Designing an antibody Fv against a MarR family regulator

The target is a MarR family winged helix-turn-helix transcriptional regulator from Desulfuromonadales, and the binder is an antibody Fv.

Target sequence: MEKIERLEHLYPELLGRMGRLRALVHEGIDLTYNQYKTLLTIAASGRCSLGDLGRELEVAMSSASQMVDRLVAQGLVQRQQDADNRRQVIIRLTPRGQALIGELRRGILARYRKLLKALDPAEQEELVTAFESIARILGKVT

Starting Fv: VH: QVQLVQSGAEVKKPGASVKVSCKAFGYTFTVFYIHWVRQAPGQGLEWVGWIDPYNGETNYAQKFQGRVTMTRDTSISTAYMELSRLRSDDTAVYYCARAIILGTPPSIWGQGTMVTVSS VL: DIQMTQSPSSVSASVGDRVTIACRASESIENDLNWYQQRPGKAPQLLIYAASILRSGVPSRFSGSGSGTDFTLTINSLQPEDFATYYCQQSYSSRVTFGGGTKLEIK

Structure prediction before any mutation:
Amino acid sequence: MEKIERLEHLYPELLGRMGRLRALVHEGIDLTYNQYKTLLTIAASGRCSLGDLGRELEVAMSSASQMVDRLVAQGLVQRQQDADNRRQVIIRLTPRGQALIGELRRGILARYRKLLKALDPAEQEELVTAFESIARILGKVT
Amino acid sequence: QVQLVQSGAEVKKPGASVKVSCKAFGYTFTVFYIHWVRQAPGQGLEWVGWIDPYNGETNYAQKFQGRVTMTRDTSISTAYMELSRLRSDDTAVYYCARAIILGTPPSIWGQGTMVTVSS
Amino acid sequence: DIQMTQSPSSVSASVGDRVTIACRASESIENDLNWYQQRPGKAPQLLIYAASILRSGVPSRFSGSGSGTDFTLTINSLQPEDFATYYCQQSYSSRVTFGGGTKLEIK
């Protein structure tokens, strides 16, 4: 109970600050969250089925298919029949899609470097350590 | 820093052509779309078209089809818009603007190039 | 092509006022509607994309709403720097179109 109460107090402020941090890091990346997350999900798996995409984005299969259709039309992703399961379609980035993701990631990294310069070295280490702890602990329950 | 820098102001006679340049800095030129948008004095924004620097593909507003040509030179990270058979009502500021992909807004704008068509 | 109609064409307001600008698409554009601010002599600047998402660095007094065909830009507590022209623009089609603009003037 005491731990839950402390989290309830902290949570609204943390959400606000994390939102501002995300905005600062993603300045100049004018994509919707779903557009960006779709591209990242496809990039991370290397062999992403439409079902995998729907689950990761928490959307219906038809919505995931429409998202993919738009990206295919733009030459950023392609559909490919799975060599191991011919009834399954795999979604992959094209070389152009890989280049786009690379550019977006470089922009994000540049923003992180700028933000870290505003902190002294002890604060930088403290921040990184906190995120590492959050990622490890939340990985157990998600 | 990401920016687009356009060529300087032009004065042309009716019937001539103009070619405006847009040089990209601070990002990989071939990865993002370039839109061209114009604005006549005291008027609103009017889309002229886009070019995909990756493959050179273009799409033009119907009003400009047959008179506009958009090209790029990837070796110097520069996009171009050429408008032919100029008329006085082509007098406008011409902007280039970068969009990440189709379906996203043109969000990084050049400073604009004034093109004046006068007899 | 998708026609974008803005209203009003101009509005006169005082610092501190709340201002609402409307934009209507000739057919559904889902939420693919963007708002730009243009100050005199400057290039347009993106304020809002996907109908309601504030671009990084845009003050929270700006908000966007709507979907389908009807969209609204709202400025709560108008500031001196907000006197400018505002444009809506659709990104639904590969062929982009802008609204006619709304000039916001000091009263």
């Amino acid at each position: 109970m005491e731990k839950i109460e402390r989290l309830e107090h902290l949570y609204p402020e943390l959400l606000g600050r994390m939102g501002r941090l995300r905005a600062l890091v993603h300045e100049g990346i004018d994509l919707t969250y779903n557009q960006y997350k779709t591209l990242l999900t496809i990039a991370a798996s290397g062999r992403c089925s439409l079902g995998d995409l729907g689950r990761e984005l928490e959307v219906a299969m038809s919505s995931a298919s429409q998202m993919v259709d738009r990206l295919v039309a733009q030459g950023l992703v392609q559909r490919q029949q799975d060599a191991d399961n011919r009834r399954q379609v795999i979604i992959r980035l094209t070389p152009r899609g890989q280049a786009l993701i690379g550019e977006l990631r470089r922009g994000i990294l540049a923003r992180y470097r700028k933000l870290l310069k505003a902190l002294d070295p002890a604060e930088q280490e403290e921040l990184v350590t906190a995120f590492e702890s959050i990622a490890r602990i939340l990985g157990k329950v998600t | 820093q990401v920016q687009l820098v356009q060529s300087g102001a032009e004065v042309k006679k009716p019937g001539a052509s103009v070619k405006v340049s847009c040089k990209a800095f601070g990002y990989t030129f071939t990865v993002f779309y370039i839109h061209w948008v114009r604005q006549a004095p005291g008027q609103g924004l009017e889309w002229v078209g886009w070019i995909d620097p990756y493959n050179g593909e273009t799409n033009y507003a119907q009003k400009f089809q047959g008179r506009v040509t958009m090209t790029r030179d990837t070796s110097i990270s520069t996009a171009y818009m050429e408008l032919s058979r100029l008329r006085s009502d082509d007098t406008a500021v011409y902007y280039c603007a970068r969009a990440i992909i189709l379906g996203t807004p043109p969000s990084i704008w050049g400073q604009g190039t004034m093109v004046t068509v006068s007899s | 092509d998708i026609q974008m109609t803005q209203s009003p064409s101009s509005v006169s307001a005082s610092v501190g006022d709340r201002v609402t600008i409307a934009c209507r698409a000739s057919e559904s554009i889902e939420n693919d509607l963007n708002w730009y601010q243009q100050r005199p002599g400057k290039a347009p600047q993106l304020l809002i994309y996907a109908a309601s998402i504030l671009r990084s660095g845009v003050p929270s007094r700006f908000s966007g709403s709507g979907s389908g065909t009807d969209f609204t830009l709202t400025i709560n507590s108008l500031q001196p720097e907000d006197f400018a022209t505002y444009y809506c623009q659709q990104s639904y089609s590969s062929r982009v179109t802008f609204g006619g603009g709304t000039k916001l003037e000091i009263k």

HC and LC mark the binder's heavy and light chains, and numbering runs sequentially along each chain, without an antibody scheme. The site on the target combines a loop from Glu27 to Thr32 with nearby helical surfaces. These present a hydrophobic patch at Ala99, Leu100 and Leu104, along with the polar or charged side chains of Gln35, Arg70, Gln74, Arg96 and Glu103.

Every structure and binding outcome here is a computed prediction, not a measurement. Each step makes its substitutions in the parent sequence, meaning the best design so far.

Step 1. The substitution is HC Y33P, in CDR-H1, and predicted binding is weakened relative to the parent sequence. HC Tyr33 hydrogen-bonds to target Arg96, whereas proline makes no lasting contact, and HC Ser107 also loses its packing against target Asp30. Proline both removes the aromatic ring and constrains the backbone, so the missing hydrogen bond need not be the cause. Tyrosine stays.

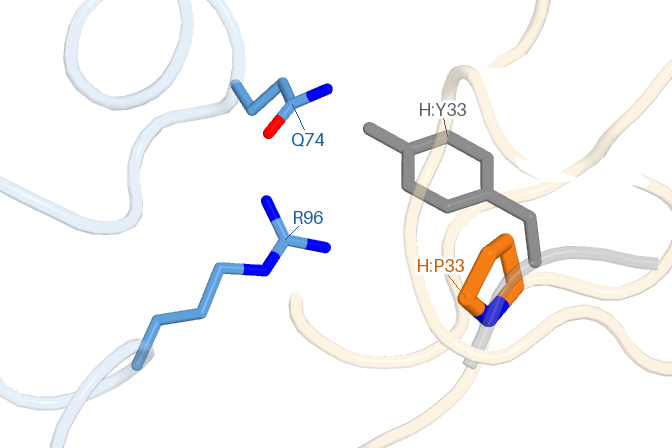
HC Y33P near target Gln74 and Arg96, with the old side chain in gray, the new one in orange and target residues in blue. Throughout, dashed lines are the polar contacts of just the one model drawn; a bond that most other predictions lack is treated as absent in the text.

Step 2. After LC A50N and LC S56H, both in CDR-L2, predicted affinity is sharply reduced. In the parent sequence, LC Ala50 just grazes target Thr32, while LC Ser56 hydrogen-bonds to the backbone of target Ala23 and rests against Glu27. The variant cannot be placed reliably on the target. Larger side chains may fit poorly along this loop, but the two effects cannot be separated, and neither substitution is kept.

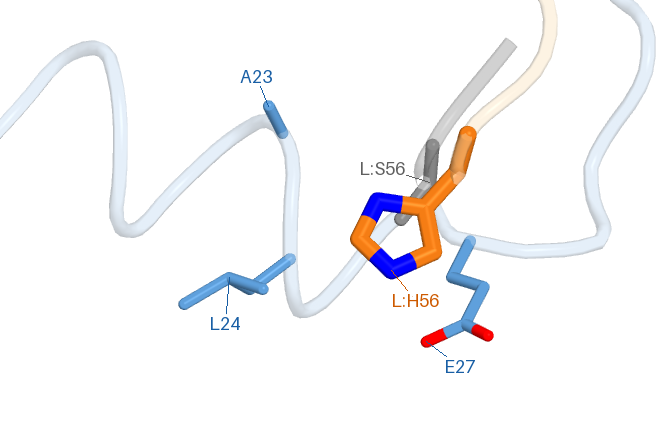
LC S56H with target Ala23, Leu24 and Glu27.

Step 3. The variant carrying HC Y54Q and LC E30Y is expected to bind much less strongly. HC Tyr54, in CDR-H2, lies against target Arg96, and LC Glu30, in CDR-L1, only brushes target Arg70. No dependable model of the new complex emerges. Tyrosine has the more substantial contact to lose, although either change could be responsible. Both are dropped.

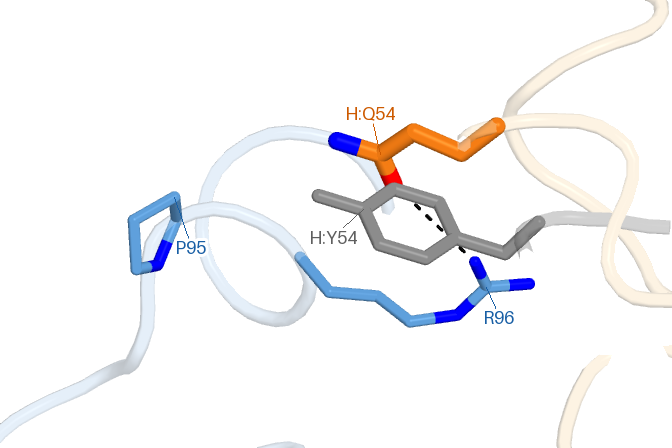
HC Y54Q beside target Pro95 and Arg96.

Step 4. With HC Y54E alone, predicted binding is greatly weakened relative to the parent sequence. A glutamate near target Arg96 might seem a natural salt-bridge partner, yet the variant finds no convincing docking arrangement. The likely lesson is that the tyrosine ring gives the arginine a broad, flat surface that a flexible acid cannot supply. HC Tyr54 is retained.

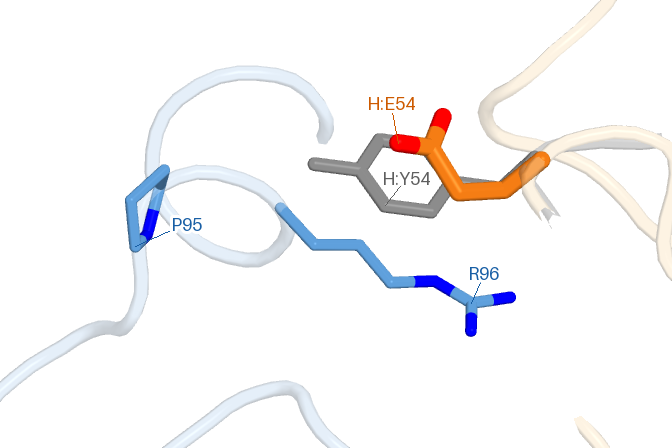
HC Y54E laid onto the parent's pose, with target Pro95 and Arg96.

Step 5. Computed affinity after HC T104S, in CDR-H3, is essentially unchanged. The threonine makes glancing contact with target Asp30, Leu31 and Gln35. Serine, smaller by a methyl group, still skims Asp30 and Leu31, and neighbouring HC Pro105 now settles against target Asp30. These small shifts bring no clear benefit, so the parent sequence stands.

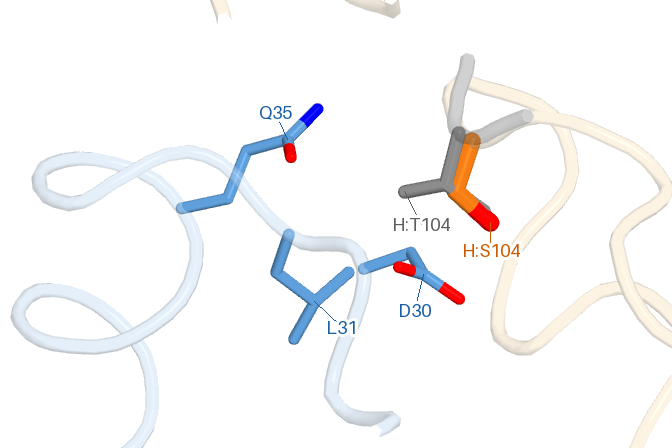
HC T104S with target Asp30, Leu31 and Gln35.

Step 6. The HC D52K variant is predicted to bind far less strongly. HC Asp52, in CDR-H2, forms a salt bridge with target Arg96. Lysine removes the acid and would put a positive charge beside the arginine, a plausible explanation, though the variant's placement is too uncertain to confirm it. Aspartate stays.

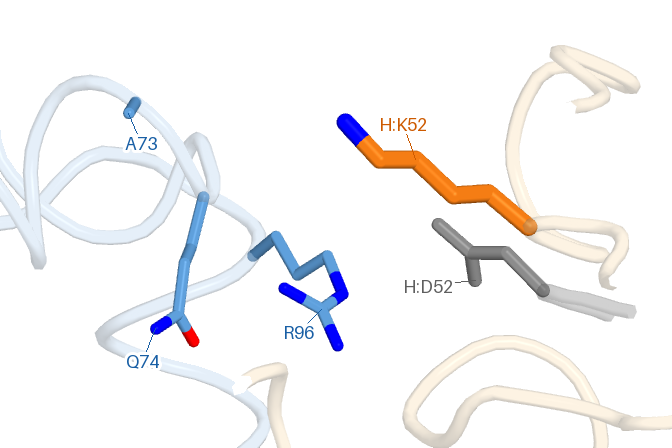
HC D52K near target Ala73, Gln74 and Arg96.

Step 7. The substitution is HC V31L, in CDR-H1, and predicted binding is improved relative to the parent sequence. Leucine meets the same target residues as valine, Ala99, Leu100 and Glu103, and its longer side chain presumably covers this largely hydrophobic surface more fully. Next door, HC Phe32 gains contact with target Leu104. The hydrogen bond from HC Tyr33 to target Arg96 disappears, which suggests that it is dispensable. HC Leu31 joins the parent sequence.

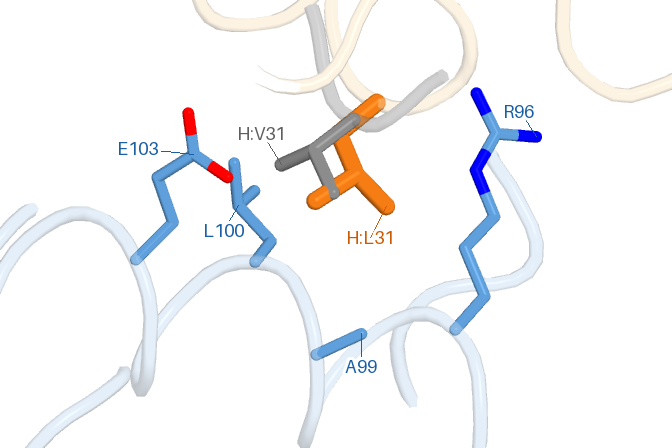
HC V31L with target Arg96, Ala99, Leu100 and Glu103.

Step 8. After HC T104S, now made alongside HC Leu31, predicted affinity is improved. Serine and threonine both sit at the fringe of target Asp30, Leu31 and Gln35, while HC Ile101 trades its contact with target Leu76 for one with Gln35. The loop may be settling differently, but the contacts do not clearly explain the gain. Since the same substitution is neutral in step 5, its value seems to depend on the background. HC Ser104 is carried forward.

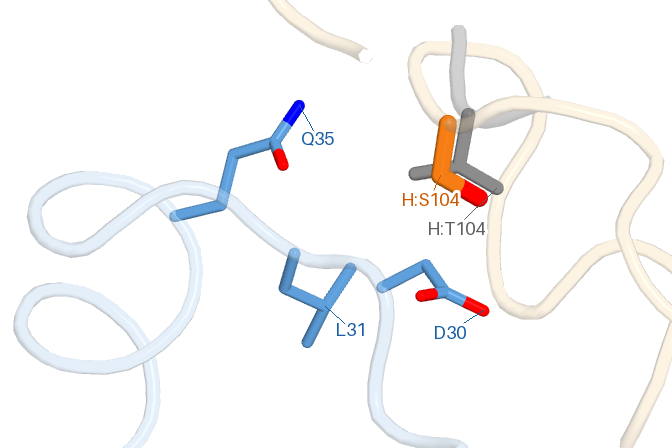
HC T104S beside target Asp30, Leu31 and Gln35.

Step 9. The variant with HC D52W and HC G103T is expected to bind much less strongly. Tryptophan lies against target Arg96, but the salt bridge is gone. In CDR-H3, HC Gly103 makes a backbone hydrogen bond to target Gln35, whereas threonine hydrogen-bonds to Gln35 and Gln74 and contacts Arg70. HC Ile101 also regains target Leu76. Given step 6, loss of the acid probably outweighs these additions, although the threonine is not tested alone. Neither is kept.

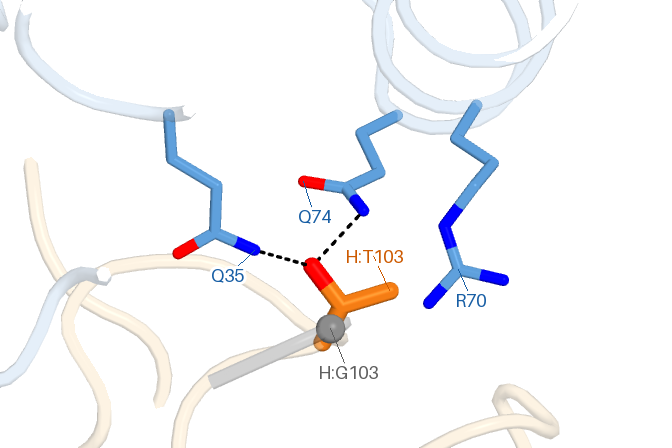
HC G103T with target Gln35, Arg70 and Gln74.

Step 10. With HC P105K, in CDR-H3, modelled binding is greatly weakened relative to the parent sequence. The proline sits against target Asp30, and although lysine could in principle pair with that acid, no trustworthy complex results. Proline may be holding the loop in shape, and Asp30 already has a cationic partner in LC Arg55. Proline remains.

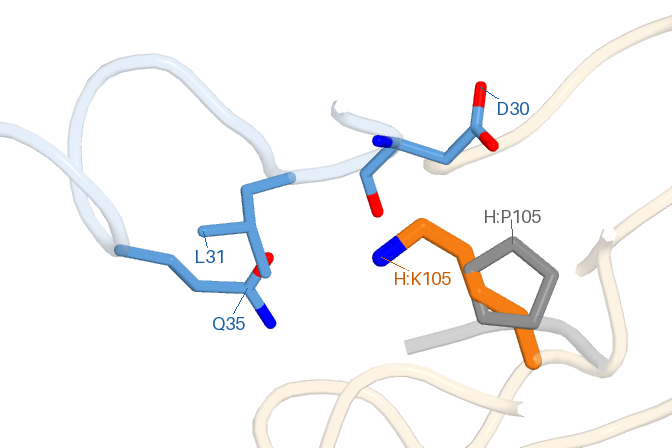
HC P105K laid onto the parent's pose, with target Asp30, Leu31 and Gln35.

Step 11. Predicted affinity after HC R98L is sharply reduced. HC Arg98, at the base of CDR-H3, scarcely reaches target Gly28, and the leucine variant has no well-defined binding mode. So slight a contact does not account for the loss. An arginine here often supports the conformation of CDR-H3, which may be its role in this Fv, and it is retained.

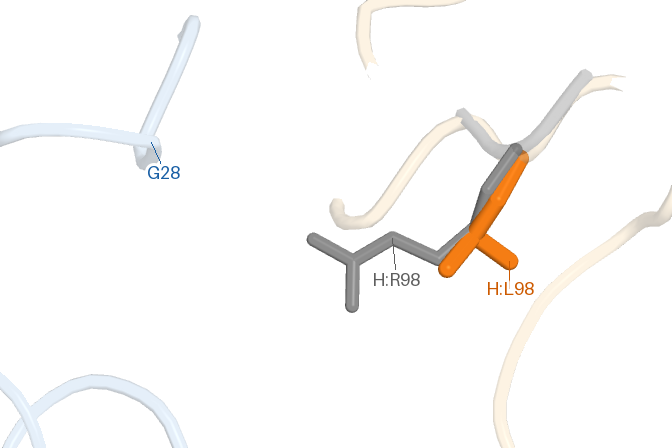
HC R98L laid onto the parent's pose, with target Gly28.

Step 12. The variant combining HC G103N and LC S91N is predicted to bind more strongly. HC Asn103 preserves the backbone hydrogen bond that glycine makes to target Gln35. At LC position 91, in CDR-L3, neither serine nor asparagine has a persistent contact with the target. The contacts leave the improvement unexplained, and neither substitution can take the credit alone. Both enter the parent sequence.

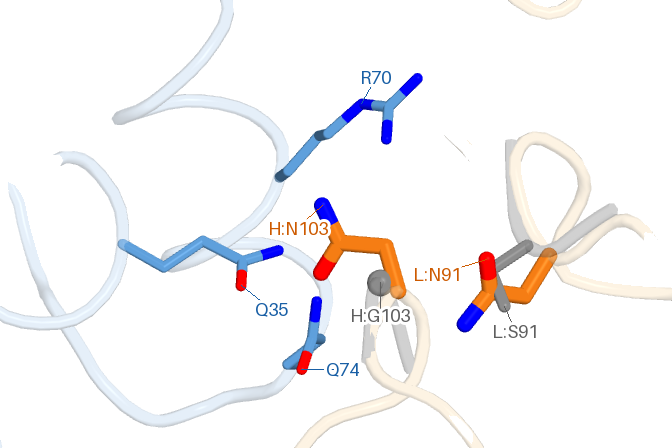
HC G103N and LC S91N with target Gln35, Arg70 and Gln74.

Step 13. The substitution is HC Y33W, and predicted binding is about level with the parent sequence. By now HC Tyr33 only brushes target Gln74 and Arg96. The larger indole makes firmer contact with Gln74, to no evident advantage. Taken with step 1, this suggests that the position accepts either aromatic ring more readily than proline. Tyrosine stays.

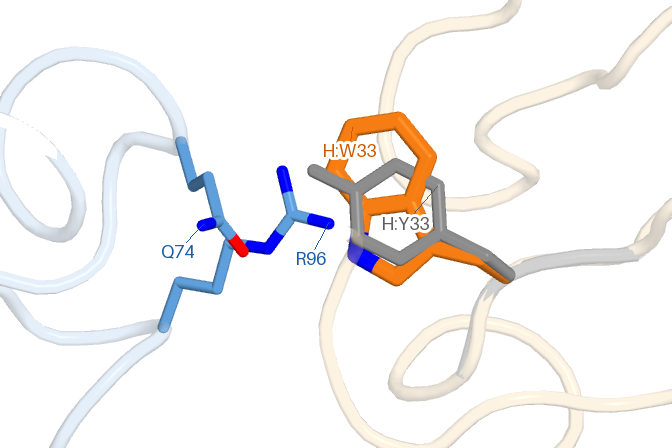
HC Y33W near target Gln74 and Arg96.

Step 14. After HC Y54D and HC S104Y, computed affinity is greatly reduced. In the parent sequence, HC Tyr54 leans on target Arg96 and HC Ser104 lightly touches target Asp30 and Leu31, but the variant's contacts cannot be assigned with confidence. Exchanging the ring for an acid echoes step 4, and a bulky tyrosine may also crowd CDR-H3. Their shares of the loss are unknown, and both are discarded.

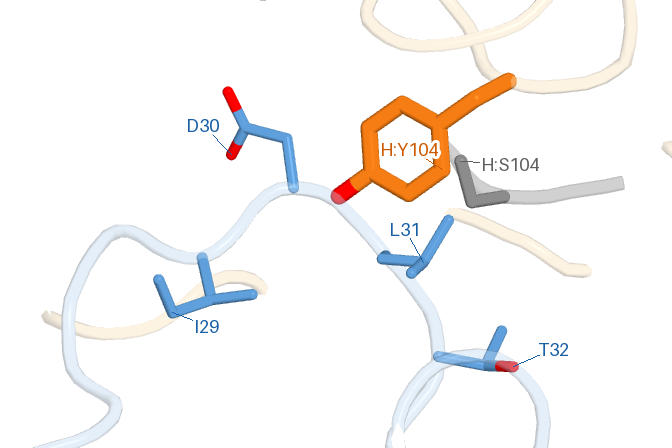
HC S104Y with target Ile29, Asp30, Leu31 and Thr32.

Step 15. The LC Y92H variant is expected to bind about as strongly as the parent sequence. LC Tyr92, in CDR-L3, rests against target Arg70, and histidine hydrogen-bonds to that arginine instead. One kind of interaction appears to compensate for the other, and the substitution is not adopted.

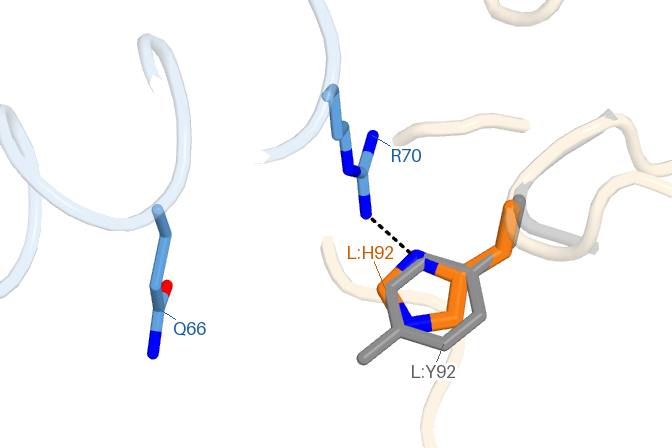
LC Y92H beside target Gln66 and Arg70.

The best design overall is the one from step 12, carrying HC V31L, HC G103N, HC T104S and LC S91N. It is predicted to bind far better than the starting Fv, and its interface is modelled with confidence.

Final Fv: VH: QVQLVQSGAEVKKPGASVKVSCKAFGYTFTLFYIHWVRQAPGQGLEWVGWIDPYNGETNYAQKFQGRVTMTRDTSISTAYMELSRLRSDDTAVYYCARAIILNSPPSIWGQGTMVTVSS VL: DIQMTQSPSSVSASVGDRVTIACRASESIENDLNWYQQRPGKAPQLLIYAASILRSGVPSRFSGSGSGTDFTLTINSLQPEDFATYYCQQNYSSRVTFGGGTKLEIK

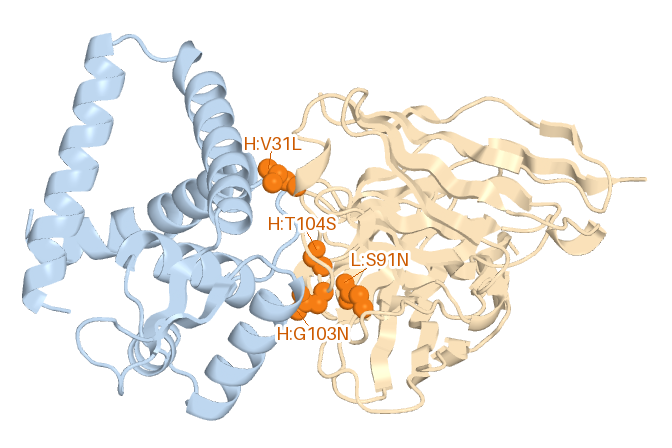
The whole final complex, with the target in pale blue, the binder in pale orange and the side chains that differ from the start as orange spheres.

For this target, the predictions favor hydrophobic side chains over the helical patch, with HC Leu31 covering target Ala99 and Leu100, and HC Phe32 and Ile100 reaching Leu100 and Leu104. At target Arg96, they favor an acid at HC position 52 together with the aromatic ring of HC Tyr54. Target Asp30 is held by a salt bridge from LC Arg55, a hydrogen bond from HC Ser107, and packing from HC Ile100, HC Pro105, LC Leu46 and LC Tyr49. HC Thr28 hydrogen-bonds to target Glu103 and LC Asp32 pairs with target Arg70, though no step tests these positions.

In CDR-H3, the predictions favor keeping HC Arg98 and Pro105, a small serine at HC 104 once Leu31 is present, and HC Asn103 in combination with LC Asn91. HC 33 tolerates tryptophan and LC 92 tolerates histidine, without gain. The changes to avoid are proline at HC 33, loss of the acid at HC 52, an acid in place of the ring at HC 54, leucine at HC 98, lysine at HC 105, and the paired enlargement of LC Ala50 and Ser56. In these models, an opposite charge nearby on the target is not reason enough to replace a side chain that already fits against it.